User: I want to learn what makes a binder better against one target, an ATPase AAA-type core domain-containing protein from Dysgonomonas sp. The sequence may be only one domain of it.
Target sequence: MVIEQLYYYATHNPSFAGDLNKGILLQGKYGCGKTILLETYSLLHNHIVKKFCLNQPLLLFIKSVELQEQIIRQSVKMFVQRPLIIDEFGREPKTAQDYGNINRPISELLSLRSDAGTLTHGTTNFILDTLSSEEFYGRMIGYRLKAMFNFITLQGESRRH
The binder is a nanobody, numbered straight along the chain rather than by an antibody scheme.
Starting binder sequence: QVQLVESGGGLVQAGDSLRLSCAASGRTFSVYTMGWFRQAPGKERERVASINRGGDYTDYADSVKGRFTISRDNAKRTLYLQMNTLKPEDTAVYYCAAINLLGSVYWGQGTQVTVSS

Backbone model:
């Protein structure tokens, strides 16, 4: 089911239910394995890059909080063109102070990456309606998320003992 | 599955140029890493050139650097190899390859390139 779809995605199989040209956004509860699945995907991707495309930037796996800090420190430009997996969408502070200005680093990045068509993947604990709310990314970024991603919900069952 | 058909091979003289084409069937061409490989008689198949899905990163075997250029047109589902300054050592069957993220390779049937002295 979800694993089969991710296998189809990795093998570029047209049986994949979504759009192979879009990234993957894994949605689900904490501890359902989203992070491990996309970490594994990044290793597979980077193996092929290292083997066949030596000068290509590797797929960067980074938490949304850390990415926001890196954007503030360096600039959003550094992250528009490289392939990314953004772990834990929505967990970062939505605004950041930048020398007397309020800005929204992750929202700005998502908008720029959507316009550029840059390969982007991610995980989130939030549903799209929540991510699209004014407290999160807002409606306009919500539309961009729809355009950027195949949304896959991971329905892991947590069992104790 | 992607299906690949090479064309453009032939018999040429040393110093000549050839342009190989690889036509792909199926809508998934644009997501594959692509490559050209070659196999001379009695030798193992070797990578000649490779190109990422976006076409903006390429890599070449040392023996062809500066002489060969790989490119792709995703709208036409076509991979190209421009081969300049051909040498007798370039004589081989040339194969188009589509490579997925698990490392599986889908091969074309090949096109013969023969370079005489």
């Amino acid at each position: 089911m979800v694993i089969e779809q991710l296998y189809y995605y990795a093998t570029h199989n047209p049986s994949f239910a979504g759009d192979l040209n879009k990234g993957i956004l894994l949605q689900g509860k904490y501890g359902c394995g989203k992070t491990i699945l996309l970490e594994t995907y990044s290793l597979l991707h980077n193996h092929i890059v290292k083997k066949f495309c030596l000068n290509q930037p590797l797929l960067l796996f980074i938490k949304s909080v850390e990415l926001q800090e890196q954007i503030i420190r360096q600039s959003v430009k550094m992250f528009v063109q490289r392939p990314l997996i953004i772990d834990e969408f929505g967990r970062e502070p939505k605004t950041a102070q930048d020398y007397g200005n309020i800005n929204r680093p992750i929202s700005e990045l998502l908008s720029l990456r959507s316009d550029a068509g840059t390969l982007t993947h991610g995980t989130t604990n939030f549903i799209l309606d929540t991510l699209s709310s004014e407290e999160f990314y807002g409606r306009m970024i919500g539309y961009r998320l729809k355009a950027m991603f195949n949304f896959i919900t991971l329905q892991g069952e947590s069992r104790r003992h | 599955q992607v299906q690949l058909v090479e064309s453009g091979g032939g018999l040429v003289q040393a110093g000549d140029s050839l342009r190989l084409s690889c036509a792909a069937s199926g809508r998934t061409f644009s997501v594959y890493t692509m490559g050209w490989f070659r196999q001379a008689p009695g030798k193992e198949r070797e990578r000649v050139a490779s190109i990422n899905r976006g076409g903006d990163y390429t890599d070449y075997a040392d023996s062809v650097k500066g002489r060969f250029t790989i490119s792709r047109d995703n709208a036409k589902r076509t991979l190209y190899l421009q081969m300049n300054t051909l040498k007798p050592e370039d004589t081989a069957v040339y194969y188009c390859a589509a490579i997925n993220l698990l490392g599986s390779v889908y091969w074309g049937q090949g096109t013969q390139v023969t370079v005489s002295s």
How does this design sit on the target?

Reply: First, a caution: the structures and the verdicts here all come from computation, and no experiment stands behind them. In the model, the nanobody covers a patch made of helical target residues (around Y7 to T11 and Y41 to F52) and nearby loops (H12 to P14, L20 and N21, C53 to P57). From the binder's CDR3, I99 rests against the target's F52, N100 touches T11 and H12, and L101 reaches A10, H12 and Y41. In CDR1, V31 meets H12, L20 and N21. In CDR2, S50 hydrogen-bonds to the backbone of F52, while Y57 lies against N55, Q56 and P57. This design is the first incumbent.

User: Start near the end of CDR3. What does S104T do?

Reply: The candidate comes out level with the incumbent in the prediction, so the starting design stays. Neither S104 nor T104 has a steady contact with the target. Threonine is only slightly larger than serine and also carries a hydroxyl, so a small effect away from the interface is unsurprising.

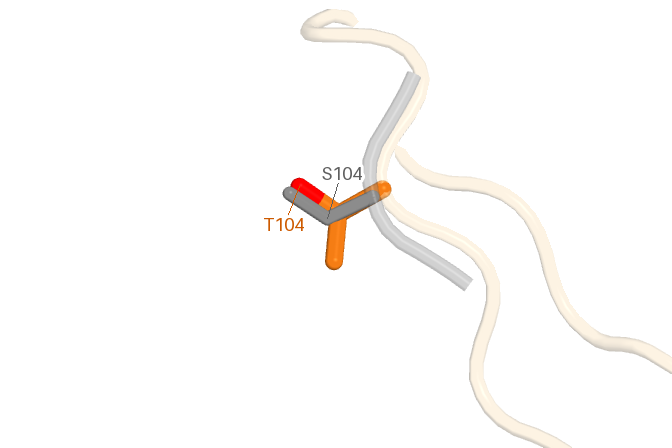
Close-up of S104T, with the old side chain in gray and the new one in orange; no target residue, which would be blue, is close enough to be drawn. In every panel, a dashed line is a polar contact in that particular model; a bond that most other predictions lack is treated as absent in the text.

User: Now L101F, in the middle of CDR3, again on the starting design.

Reply: This candidate comes out behind in the prediction, and the incumbent stays. L101 packs against the target's A10, H12 and Y41 and shares a backbone hydrogen bond with A10. F101 keeps all of that and adds Y9, H45 and L119. Elsewhere, though, the binder's R47 and D59 lose their packing on F52 and L54, and S50 loses its hydrogen bond to the backbone of F52. One inference is that the bulkier ring gains local contact at the expense of its neighbors.

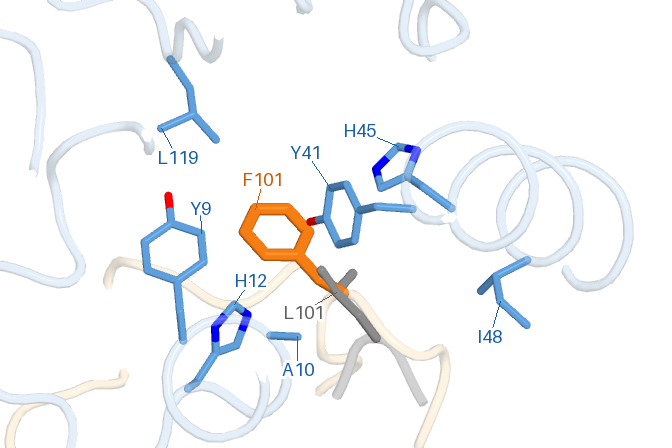
Close-up of L101F, with the target's Y9, A10, H12, Y41, H45, I48 and L119.

User: Two positions earlier in CDR3, consider I99F.

Reply: It comes out ahead, with a plain predicted gain, and becomes the incumbent. I99 touches only the target's F52, whereas F99 reaches I48, F52 and L54. The larger aromatic side chain probably covers more of this greasy surface. Around it, R47 now hydrogen-bonds to the backbone of C53, and S50 shifts its hydrogen bond from the backbone of F52 to that of L54. V31 loses a backbone hydrogen bond to H12, so the gain comes with a small cost in contacts.

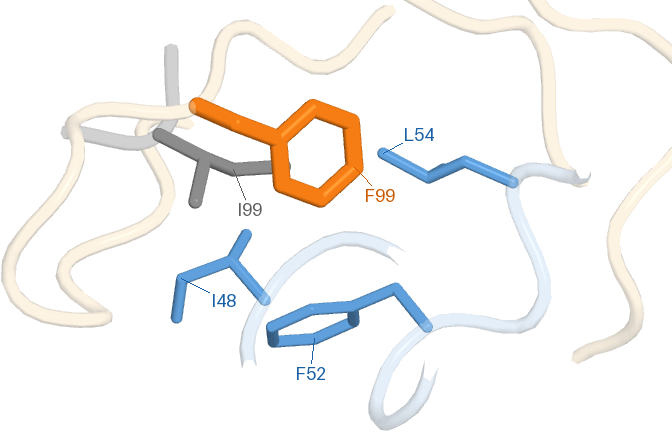
Close-up of I99F, with the target's I48, F52 and L54.

User: With F99 in place, what about S50F, at the start of CDR2?

Reply: The change is predicted to weaken binding by a large margin, so the I99F design remains the incumbent. S50 hydrogen-bonds to the backbone of the target's L54 and to Q56, and also packs against L54. For F50 the model offers no placement firm enough to read contacts from. Phenylalanine is much larger and its side chain cannot hydrogen-bond as serine's does, which may be why it suits this spot poorly.

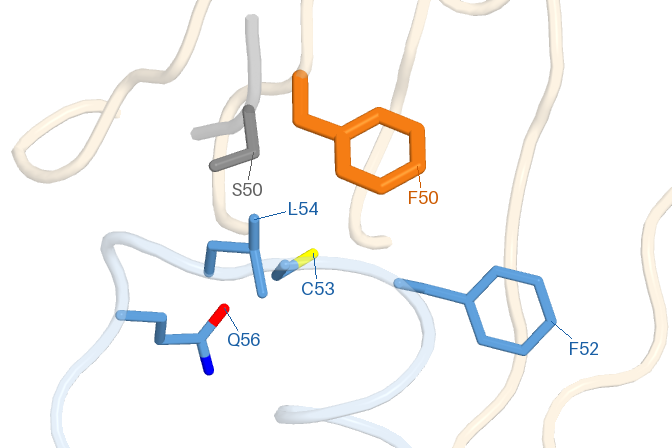
Close-up of S50F, with the target's F52, C53, L54 and Q56.

User: Further along CDR2, how does Y57L fare?

Reply: There is a predicted loss of plain size, and the incumbent holds. Y57 lies against the target's Q56 and P57, and its backbone hydrogen-bonds to Q56. L57 keeps the backbone bond and the contact with P57 but no longer packs on Q56. Two neighbors also lose contacts: N52 its backbone hydrogen bond to Q56, and R53 its packing on L119. Leucine's smaller, non-aromatic side chain likely covers less of this loop.

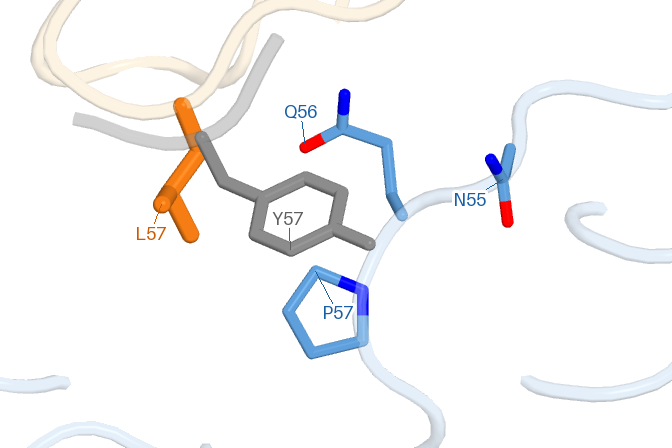
Close-up of Y57L, with the target's N55, Q56 and P57.

User: Over in CDR1, try V31H.

Reply: The prediction sees no real difference, so the incumbent is unchanged. V31 packs against the target's H12, L20 and N21. H31 keeps all three and adds a backbone hydrogen bond to H12. Nearby, T28 trades contact with L20 for contact with H12. The extra bond brings no predicted advantage, and the contacts don't show why.

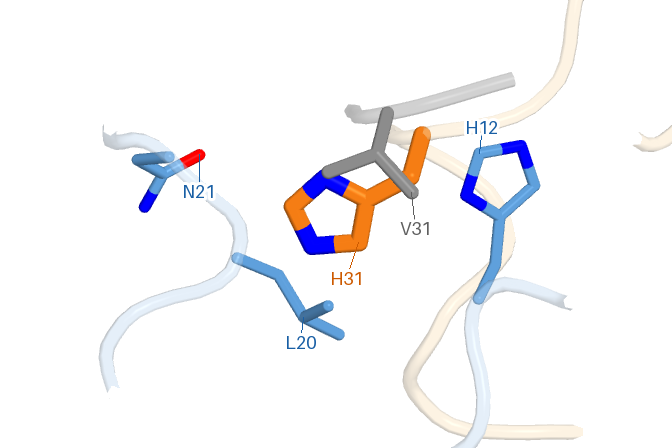
Close-up of V31H, with the target's H12, L20 and N21.

User: Back in CDR3, beside F99, there is N100S.

Reply: This candidate comes out ahead in the prediction and is carried forward as the incumbent. The direct contact hardly changes: N100 packs on the target's T11, and so does S100. The one new feature is elsewhere, a hydrogen bond from the binder's R53 to the target's N21. Serine is smaller than asparagine, but these contacts don't really account for the gain.

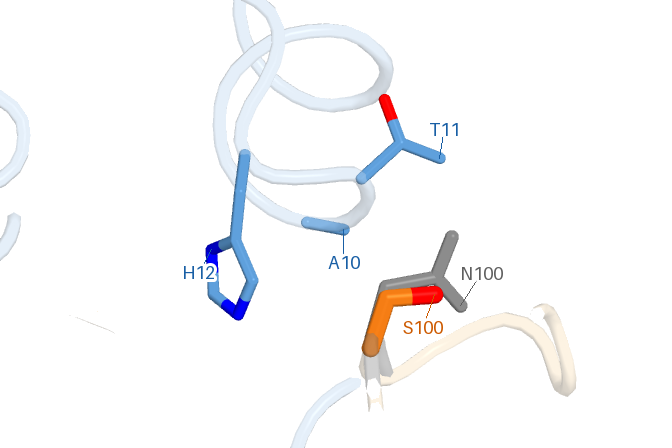
Close-up of N100S, with the target's A10, T11 and H12.

User: Next come two changes together, V31T+D59T, one in CDR1 and one in CDR2.

Reply: The pair is predicted to strengthen binding, a plain gain, and becomes the incumbent. V31 packs on the target's H12 and L20; T31 keeps L20 and forms a hydrogen bond to H12. D59 hydrogen-bonds to N55 and packs on it; T59 keeps the packing and hydrogen-bonds instead to the backbone of L54. Against that, R53 loses its bond to N21, and S100 its contact with T11. Small side chains that carry both a hydroxyl and a methyl may suit these mixed surroundings, but the changes were never separated, so neither can claim the credit.

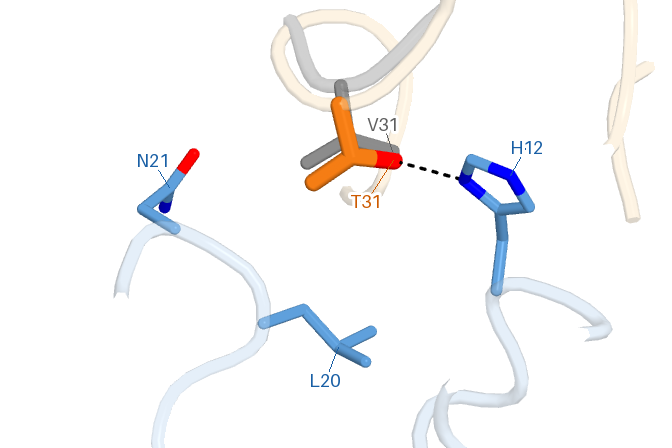
Close-up of V31T, with the target's H12, L20 and N21.

User: What if the ring at 99 gains a hydroxyl, as in F99Y?

Reply: The candidate falls far behind in the prediction, and the incumbent stays. Y99 still packs on the same three target residues as F99: I48, F52 and L54. The only listed loss is the contact between the binder's F37 and L54. The added polar group may sit badly on a greasy surface, though the contacts alone don't explain so large a drop.

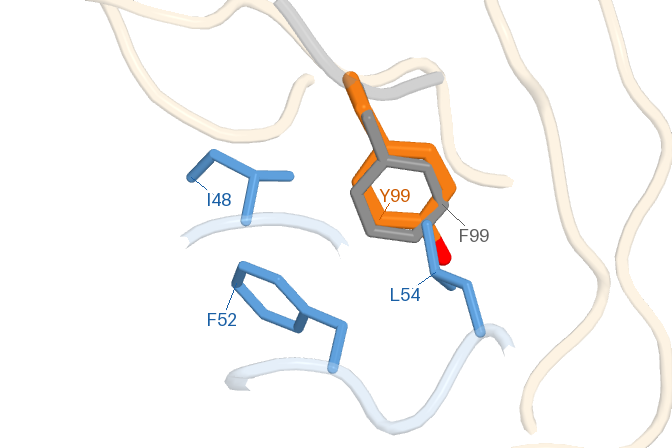
Close-up of F99Y, with the target's I48, F52 and L54.

User: At position 101, what happens if the side chain is removed altogether, with L101G?

Reply: Predicted binding is about the same, so the incumbent is kept. L101 packs on the target's A10 and Y41, and its backbone hydrogen-bonds to A10 and H12. G101 loses the packing but keeps both backbone bonds, while T31 gains contact with H12. The inference is that leucine's side chain contributes little here beyond what the backbone already provides.

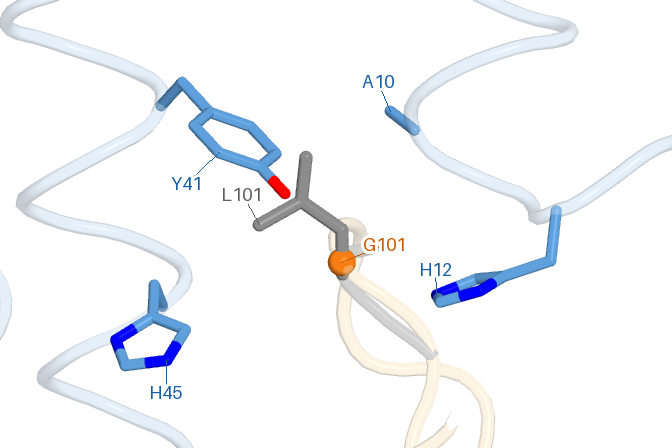
Close-up of L101G, with the target's A10, H12, Y41 and H45.

User: And L101V, at the same position?

Reply: V101 comes out ahead in the prediction, by a plain margin, and the design carrying it is the new incumbent. It keeps the backbone hydrogen bond with the target's A10 and the packing on Y41, and adds L44 and H45. It gives up the packing on A10 and the backbone bond to H12, and F37 loses contact with F52. Valine is greasy yet more compact than leucine, which may let it fit better against these helical residues.

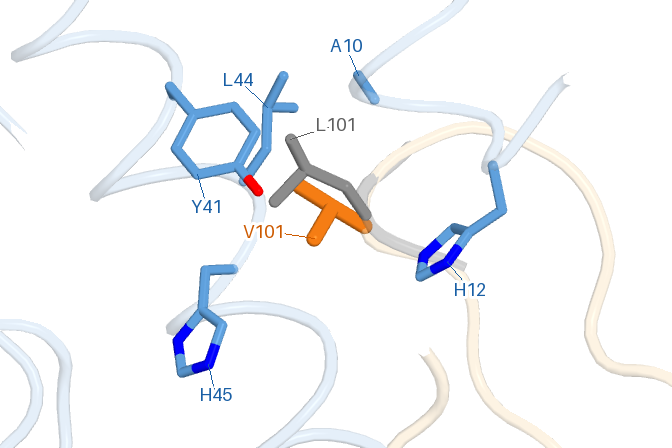
Close-up of L101V, with the target's A10, H12, Y41, L44 and H45.

User: Return to the start of CDR2 with S50P.

Reply: A large predicted loss follows, and the incumbent stands. S50 hydrogen-bonds to the backbone of the target's L54 and to Q56. P50 still packs on L54 but makes neither bond, as expected of a side chain with no polar group. New contacts appear nearby, including R47 on C53 and L102 on L44, yet they don't make up for the loss in the prediction.

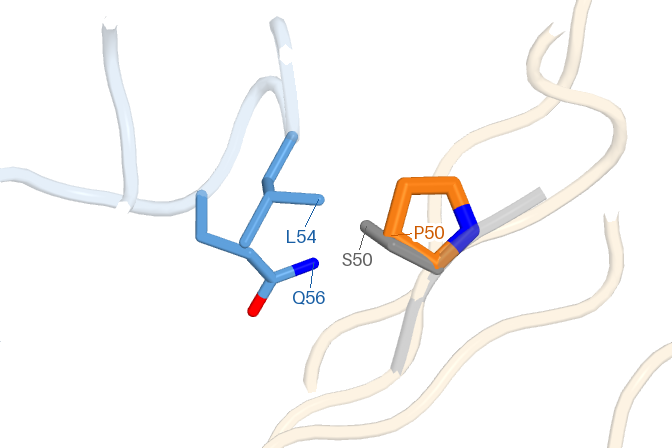
Close-up of S50P, with the target's L54 and Q56.

User: Now a double change, S50R+F99Y.

Reply: It is predicted to weaken binding greatly, so the incumbent is retained. Before the change, S50 bonds to the backbone of L54 and to Q56, while F99 packs on I48, F52 and L54. Afterwards, neither R50 nor Y99 has a position the model is sure of. F99Y alone already showed a large predicted loss, so the share due to the big, charged arginine can't be told.

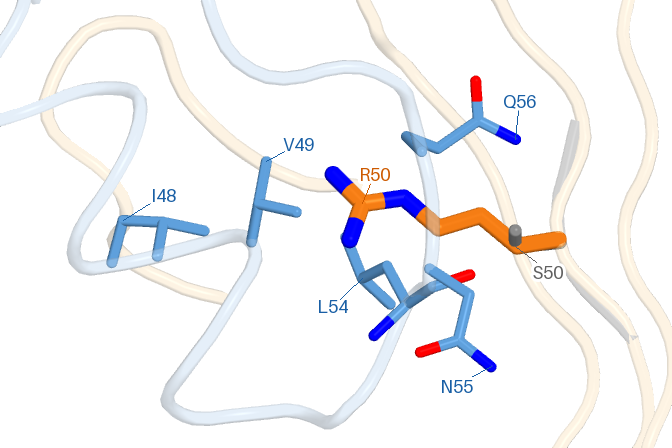
Close-up of S50R, laid onto the earlier design's pose, with the target's I48, V49, L54, N55 and Q56.

User: What about a negative charge at 99, with F99E?

Reply: This candidate also lands far behind in the prediction, leaving the incumbent in place. F99 packs on the target's I48, F52 and L54; E99 has no reliably modelled position, so its contacts can't be read. A charged side chain is a poor match for such a greasy surface, which is the likely reason.

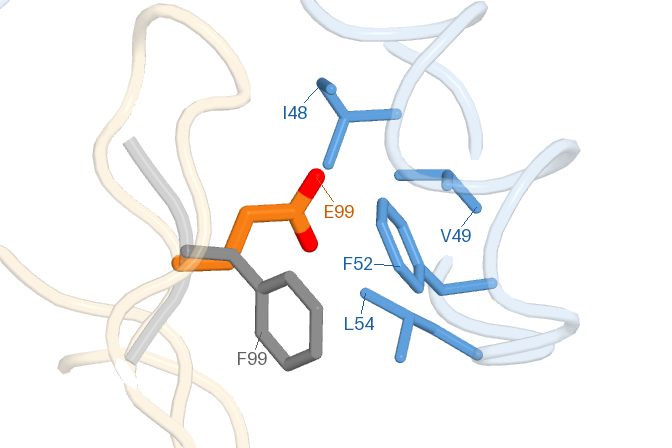
Close-up of F99E, laid onto the earlier design's pose, with the target's I48, V49, F52 and L54.

User: Consider N52L+R53H, two neighbors in CDR2.

Reply: The pair comes out far behind in the prediction, and the incumbent is unchanged. N52 makes only slight contact with the target's Q56, while L52 packs on Q56 and P83. R53 hydrogen-bonds to the backbone of L20 and packs on L119; H53 keeps only the packing. Y57 also loses its contact with Q56. Losing the arginine's bond may matter, but the two changes were not tried apart.

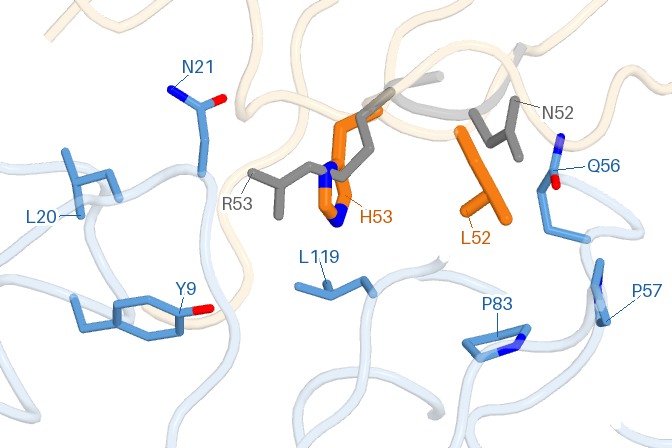
Close-up of R53H and N52L, with the target's Y9, L20, N21, Q56, P57, P83 and L119.

User: So which design is best overall?

Reply: The one carrying V31T, D59T, I99F, N100S and L101V, with a large predicted gain over the start.
Final binder sequence: QVQLVESGGGLVQAGDSLRLSCAASGRTFSTYTMGWFRQAPGKERERVASINRGGDYTTYADSVKGRFTISRDNAKRTLYLQMNTLKPEDTAVYYCAAFSVLGSVYWGQGTQVTVSS

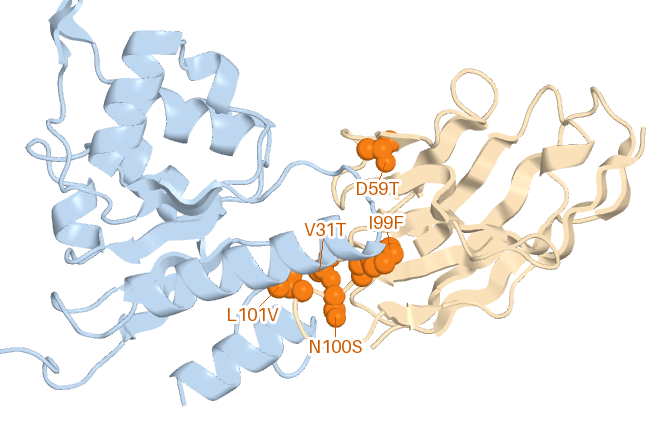
The whole final complex, with the target in pale blue, the binder in pale orange, and the side chains that differ from the start as orange spheres.

User: What does this target want from a binder?

Reply: The predictions favor a greasy aromatic anchor at 99, set against the target's I48, F52 and L54. Phenylalanine beats isoleucine there, while tyrosine and glutamate both cost a great deal, so avoid polar groups and charge on that ring's surface.

At 50, keep a small side chain that can hydrogen-bond, as serine does with the backbone of L54 and with Q56. Phenylalanine and proline are both heavily penalized; arginine was tried only alongside F99Y, so its own effect is open.

At 57, tyrosine is favored over leucine for covering Q56 and P57. At 101, a compact greasy residue looks best: valine leads, leucine and glycine are level, and phenylalanine falls behind despite touching more. More contact is not automatically better.

Other lessons are less certain. Serine is favored at 100, without a clear reason in the contacts. Threonines at 31 and 59 help as a pair, with hydrogen bonds to H12 and to the backbone of L54, while histidine at 31 changes nothing. Keeping N52 and R53 together is the safer course, since replacing both is costly. Position 104 lies off the interface, and threonine there makes no difference.